# Refining a Minibinder Against an ArsR/SmtB Transcription Factor

The starting design was a 90-residue helical minibinder set against an ArsR/SmtB family transcription factor from *Xanthovirga aplysinae*.

Target sequence: MDRLEFQAEFCKCLSDQTRIRMFELLLKNKRMQVSAFQEELQIPQSKTSRHLIYMKNIRVMKAEQDGNAVFYFLNPEYLQLAKDIFRAFKKFEQKQLAK

Starting binder sequence: GSDEILALLASIFKAYMGDDSKVVTAFARRFFAIMSGATNIEDLIKELAKLYKKLSPEQKKAFKKAFHAIIALYILLKKDDDDDDDDDDD

Here is the predicted structure of the unmutated complex.
Amino acid sequence: MDRLEFQAEFCKCLSDQTRIRMFELLLKNKRMQVSAFQEELQIPQSKTSRHLIYMKNIRVMKAEQDGNAVFYFLNPEYLQLAKDIFRAFKKFEQKQLAK
Amino acid sequence: GSDEILALLASIFKAYMGDDSKVVTAFARRFFAIMSGATNIEDLIKELAKLYKKLSPEQKKAFKKAFHAIIALYILLKKDDDDDDDDDDD
């Protein structure tokens, strides 16, 4: 994937509230099964899986098999980028709440 | 280039504001101007907060949904601009 194409896909990925929450969960928990996303987000398995497959296909997330379970985690190449983005989110929320 | 960035911003806002291309384009242009003028992330956040205060309730809802993508785009673009030095050899 071309660098500009990836950057565009990454930003489109972050334009969905469910996927933003999935990013936050993986920043906190390192890796998670589909069922953990379902419980935390209170959404159906089909919707959860669709988001995770999309994020995996554009290489924002990866999946690994550990025994009988499949775990999703943030692609290590973009972990620092994700941390920087969410740090900026917190700064904006602080300014908005201070109103 | 700048046309690609503007198209990306329009795509982001289209997801939250529907197919009214005039409104979507106007928002994309506003945000592009703010991003282009901002010298750092703190300046960007300040300018976005000023814009947010002027928005209608419906526009605020769209802004909140798009905000994360806009911040991500700015950080990614600044990272590319910082590569114009090409001196991170080590």
């Amino acid at each position: 994937m071309d660098r500009l194409e990836f950057q565009a896909e990454f930003c489109k990925c972050l334009s969905d509230q469910t996927r933003i929450r999935m990013f936050e969960l993986l920043l906190k928990n390192k890796r998670m099964q589909v069922s953990a996303f379902q419980e935390e987000l209170q959404i159906p398995q089909s919707k959860t899986s669709r988001h995770l497959i999309y994020m995996k296909n554009i290489r924002v997330m990866k999946a690994e098999q550990d025994g009988n379970a499949v775990f999703y985690f943030l692609n290590p190449e973009y972990l620092q980028l994700a941390k920087d983005i969410f740090r900026a989110f917190k700064k904006f929320e602080q300014k908005q709440l201070a109103k | 280039g700048s046309d690609e960035i503007l198209a990306l911003l329009a795509s982001i806002f289209k997801a939250y504001m529907g197919d009214d291309s005039k409104v979507v384009t106007a928002f994309a242009r506003r945000f592009f101007a703010i991003m282009s003028g901002a010298t750092n992330i703190e300046d960007l956040i300040k300018e976005l907060a000023k814009l947010y205060k002027k928005l209608s309730p419906e526009q605020k809802k769209a802004f909140k949904k798009a905000f994360h993508a806009i911040i991500a785009l700015y950080i990614l673009l600044k990272k590319d601009d910082d590569d114009d030095d090409d001196d991170d050899d080590d």

Binder helix 4 lay across a largely hydrophobic surface that included target C11, I20, L81, I85 and F89. Helix 3 met the target around K91 and F92, while helix 1 touched target L4, A8 and S15.

Nothing here was made or assayed; all structures and outcomes were computed. Each step mutated the baseline, meaning the best binder up to that point, and was compared with it.

## Step 1: F63→L

F63, in binder helix 4, rested against target F92. F63→L made predicted binding much weaker, and the mutation was dropped. The variant had no reliable placement on the target. Leucine is hydrophobic but may have lacked the reach and flat face needed to meet the target's ring.

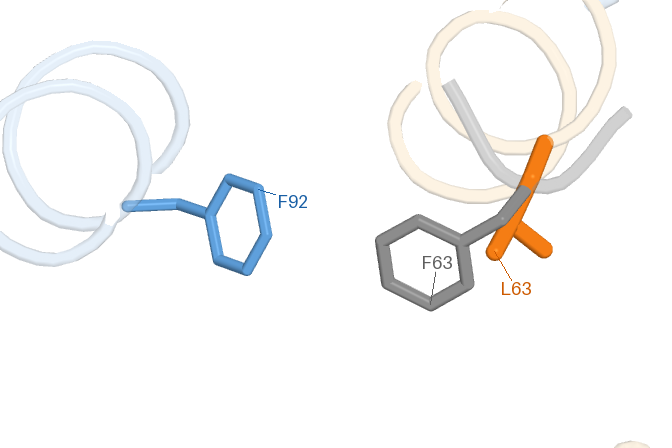
F63→L on the baseline pose near target F92, with the old side chain gray, the new one orange and the target blue. In every panel, a dashed line is a polar contact in that particular model; a bond that most other predictions lack is treated as absent in the text.

## Step 2: E4→R and A72→L

Binder E4 in helix 1 touched target L4, and binder A72 in helix 4 touched target I85. Against the baseline, the predicted outcome was a large gain, and both mutations were kept.

R4 still touched target L4, while L72 reached target F10, C11, L14, L81 and I85. Binder I41 lost contact with target A88, as did binder L76 with target L81. Leucine probably filled a hydrophobic hollow that alanine had left open, although its contribution could not be separated from the arginine's.

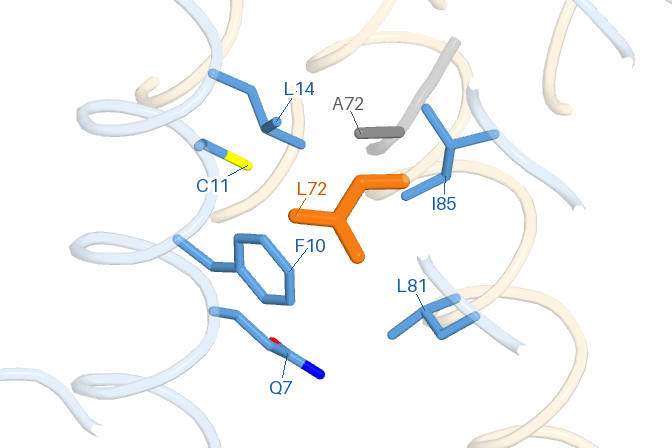
A72→L among target Q7, F10, C11, L14, L81 and I85.

## Step 3: I45→Q and L48→N

In binder helix 3, I45 lay against target A88, K91, F92 and K95, while L48 only grazed target F92. The pair greatly weakened modelled binding and was discarded. No dependable complex emerged. Polar amides presumably suited this nonpolar patch, or the binder's own core, poorly.

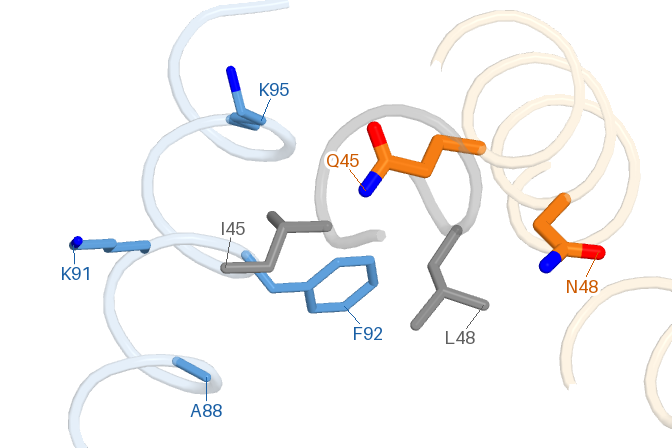
I45→Q and L48→N on the baseline pose, with target A88, K91, F92 and K95.

## Step 4: L76→N

Binder L76, in helix 4, contacted target Q7. Introducing asparagine severely compromised the expected affinity, so leucine stayed. The variant's position was uncertain. Although two amides can hydrogen-bond, nonpolar bulk appeared to matter more here.

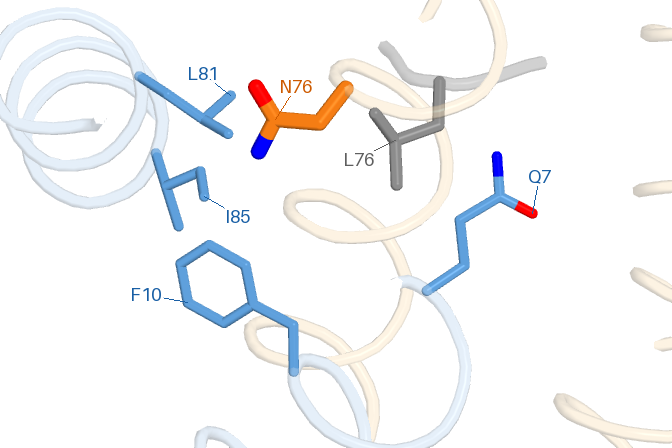
L76→N on the baseline pose, with target F10, Q7, L81 and I85.

## Step 5: E42→Y

E42, in binder helix 3, lay along target K91 and formed a salt bridge with it. Tyrosine made predicted binding far weaker and was rejected. No arrangement of the complex could be trusted, but losing the charge that paired with the lysine was a plausible cause.

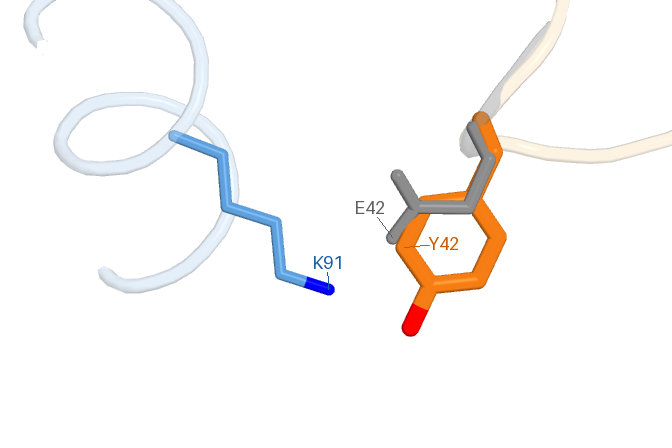
E42→Y on the baseline pose, beside target K91.

## Step 6: Y16→N and F67→K

Binder Y16 in helix 1 touched target S15 and hydrogen-bonded to its backbone; binder F67 in helix 4 sat against target A88, F89 and F92. The computed outcome was a heavy loss, and the baseline stood.

The variant found no convincing fit. Lysine would put a charge among aromatic rings, and asparagine might fall short of the target backbone; either could have been responsible.

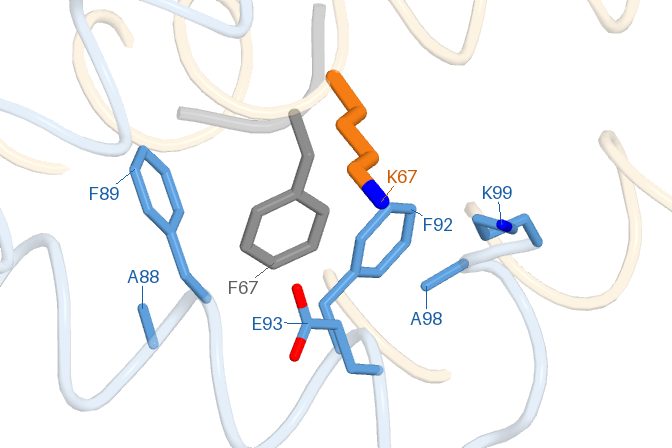
F67→K with target residues including A88, F89 and F92.

## Step 7: K65→D

Binder K65, in helix 4, leaned on target Q17. K65→D sharply weakened predicted binding and was set aside. New contacts could not be assigned. Aspartate's negative charge may have been unwelcome, perhaps because target D16 adjoins Q17.

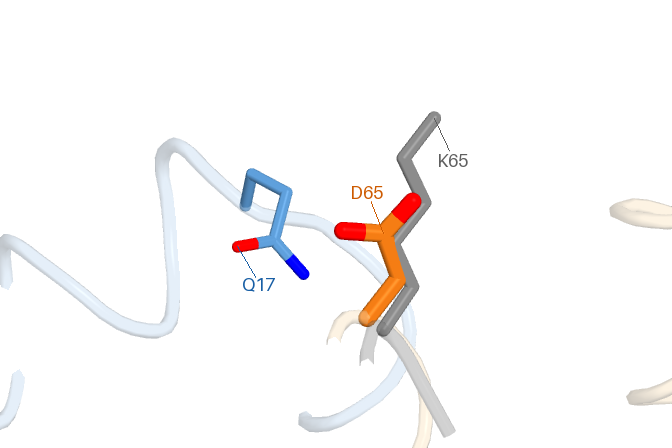
K65→D on the baseline pose, beside target Q17.

## Step 8: L48→I and L76→A

Binder L48 brushed target F92, and binder L76 met target Q7. Together, these mutations gave a badly compromised modelled affinity, and neither was retained. The binding geometry was unresolved. Losing bulk at position 76 would fit step 4, though a β-branched isoleucine might also have disturbed helix 3.

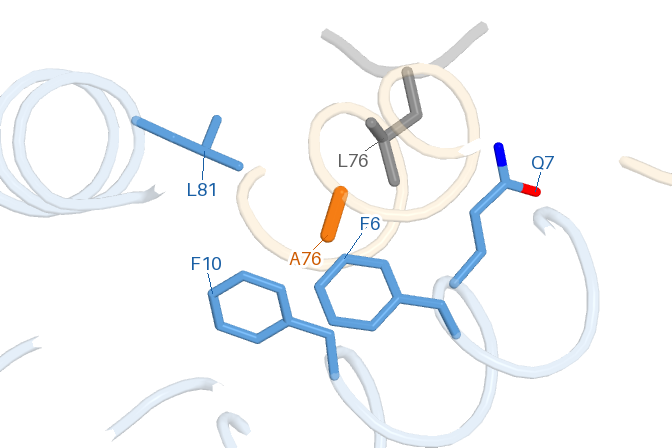
L76→A on the baseline pose, with target F6, Q7, F10 and L81.

## Step 9: L8→F and K65→L

Binder L8 in helix 1 touched target A8, while binder K65 touched target Q17. The mutations left predicted binding about the same, so the baseline was unchanged.

F8 extended to target C11 and K12 as well as A8, and L65 kept the contact with target Q17. The wider contact brought no evident benefit, unless the two mutations offset each other.

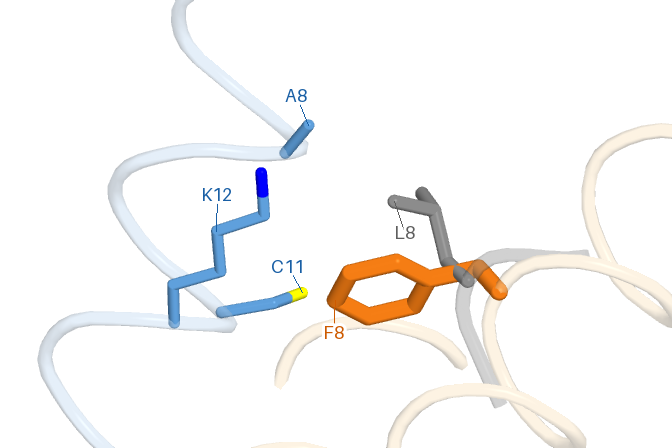
L8→F with target A8, C11 and K12.

## Step 10: Y16→Q and F63→I

Binder Y16 hydrogen-bonded to the backbone of target S15, and binder F63 adjoined target F92. Relative to the baseline, the prediction was a large loss, and both aromatics were retained. The model could not place the variant with confidence. An aliphatic residue at position 63 echoed step 1, but the missing tyrosine may also have mattered.

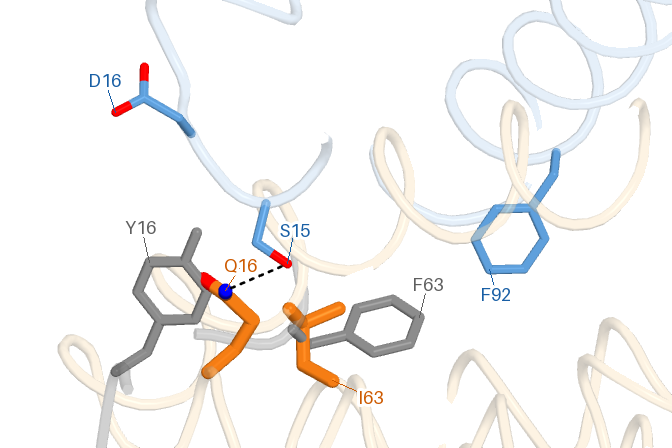
Y16→Q and F63→I with target S15, D16 and F92.

## Step 11: E42→T and L72→V

Binder E42 paired with target K91, and binder L72 nestled among target F10, C11, L14, L81 and I85. The mutations greatly weakened computed binding and were abandoned. No trustworthy bound structure resulted. Threonine could not form the salt bridge, and the shorter valine probably underfilled the hollow; their separate costs remained unknown.

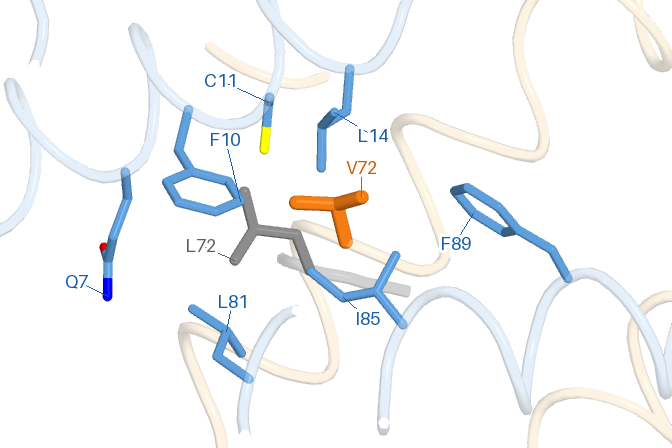
L72→V among target Q7, F10, C11, L14, L81, I85 and F89.

## Step 12: K65→N

Binder K65 still rested on target Q17. Introduced here, asparagine gave an improved predicted affinity and entered the baseline.

N65 kept that contact and added a hydrogen bond to target Q17, while binder Y16 lost its packing against target S15. A neutral amide can both donate and accept hydrogen bonds, which may explain why it suited the glutamine when the similarly sized aspartate had not. The leucine side chain of step 9 could do neither.

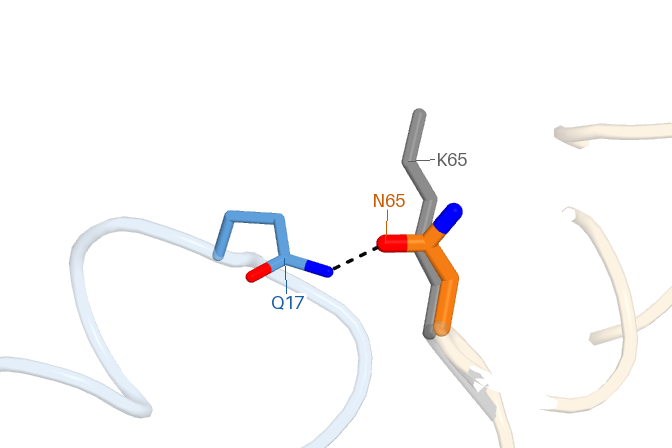
K65→N beside target Q17.

## Step 13: L76→W and D89→E

Binder L76 touched target Q7, whereas D89, in the binder's acidic tail, had no lasting target contact. The pair made predicted binding stronger and was carried forward.

W76 lay against both Q7 and F10 of the target, and E89 remained unengaged. The broad indole ring was the likelier contributor, although it was not tested alone.

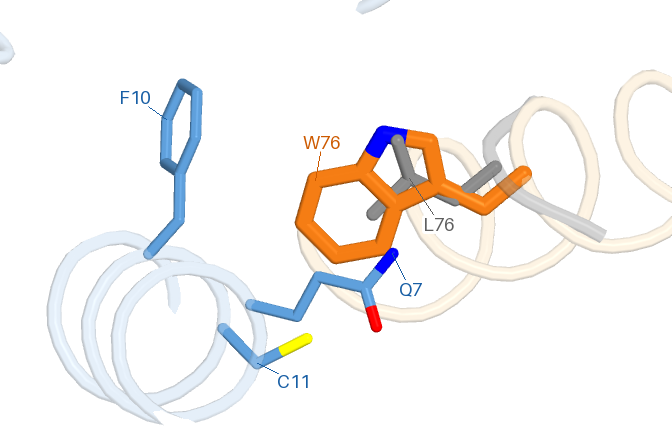
L76→W with target Q7, F10 and C11.

## Step 14: L8→M and W76→F

Binder L8 met target A8, and binder W76 spanned target Q7 and F10. The modelled outcome was a substantial loss, and the baseline held.

M8 added contact with target C11. F76 kept target Q7 but exchanged F10 for C11. The smaller ring's separation from target F10 may have been costly, though methionine could have contributed.

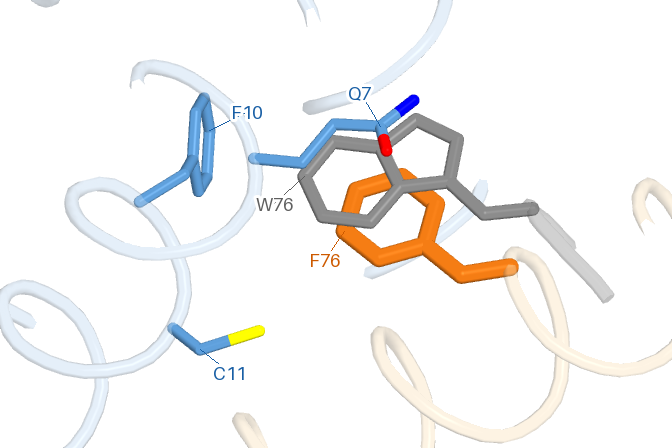
W76→F with target Q7, F10 and C11.

## Step 15: A49→S and H68→P

Binder A49 in helix 3 touched target F92; binder H68 in helix 4 contacted target L14, I20, I85, F86 and F89. The mutations severely weakened expected binding and were not adopted.

S49 traded its packing for a hydrogen bond to target Q96, and P68 retained only target I20 and F89. Proline covered less surface and, lacking a backbone NH, probably strained the helix. Serine's share was not isolated.

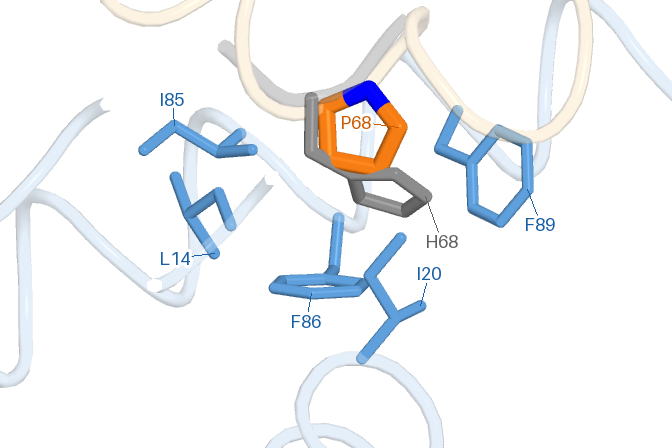
H68→P among target L14, I20, I85, F86 and F89.

## Step 16: I45→V and K46→D

In binder helix 3, I45 contacted target A88, K91, F92 and K95, while K46 scarcely reached target K95. With both mutations introduced, predicted affinity was roughly conserved, and the baseline was kept.

V45 preserved the same partners, and D46 formed a salt bridge with target K95. Exposed salt bridges often gain little over solvation by water, or valine's smaller size may have cancelled a benefit.

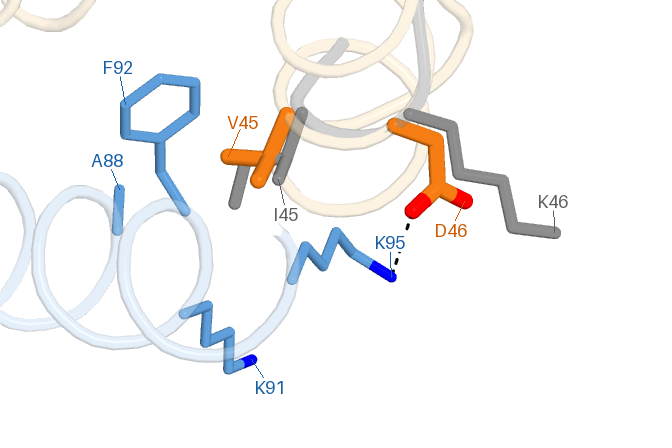
I45→V and K46→D with target A88, K91, F92 and K95.

## The resulting design

The best design came from step 13. It carried E4→R, K65→N, A72→L, L76→W and D89→E, and was predicted to bind far better than the start, with a confidently modelled interface.

Final binder sequence: GSDRILALLASIFKAYMGDDSKVVTAFARRFFAIMSGATNIEDLIKELAKLYKKLSPEQKKAFKNAFHAIILLYIWLKKDDDDDDDDDED

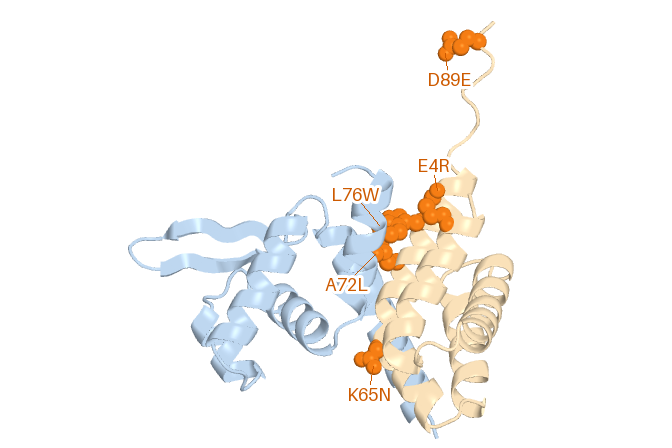
The whole final complex, with the target pale blue, the binder pale orange and side chains differing from the start as orange spheres.

The predictions favored a binder whose helix 4 covered the target's hydrophobic surface with substantial side chains: leucine at 72 between target F10, L14, L81 and I85, tryptophan at 76 against target Q7 and F10, phenylalanines at 63 and 67 beside target F92, and histidine at 68. Helix 3 appeared to need a branched hydrophobic residue at 45. Several of these preferences rested on paired mutations.

Around that core, the predictions favored glutamate at binder position 42 for target K91 and asparagine at 65 for target Q17. They argued against aspartate at 65, shrinking the side chains at 63, 72 or 76, replacing hydrophobic contacts with polar or charged ones, and putting proline in helix 4.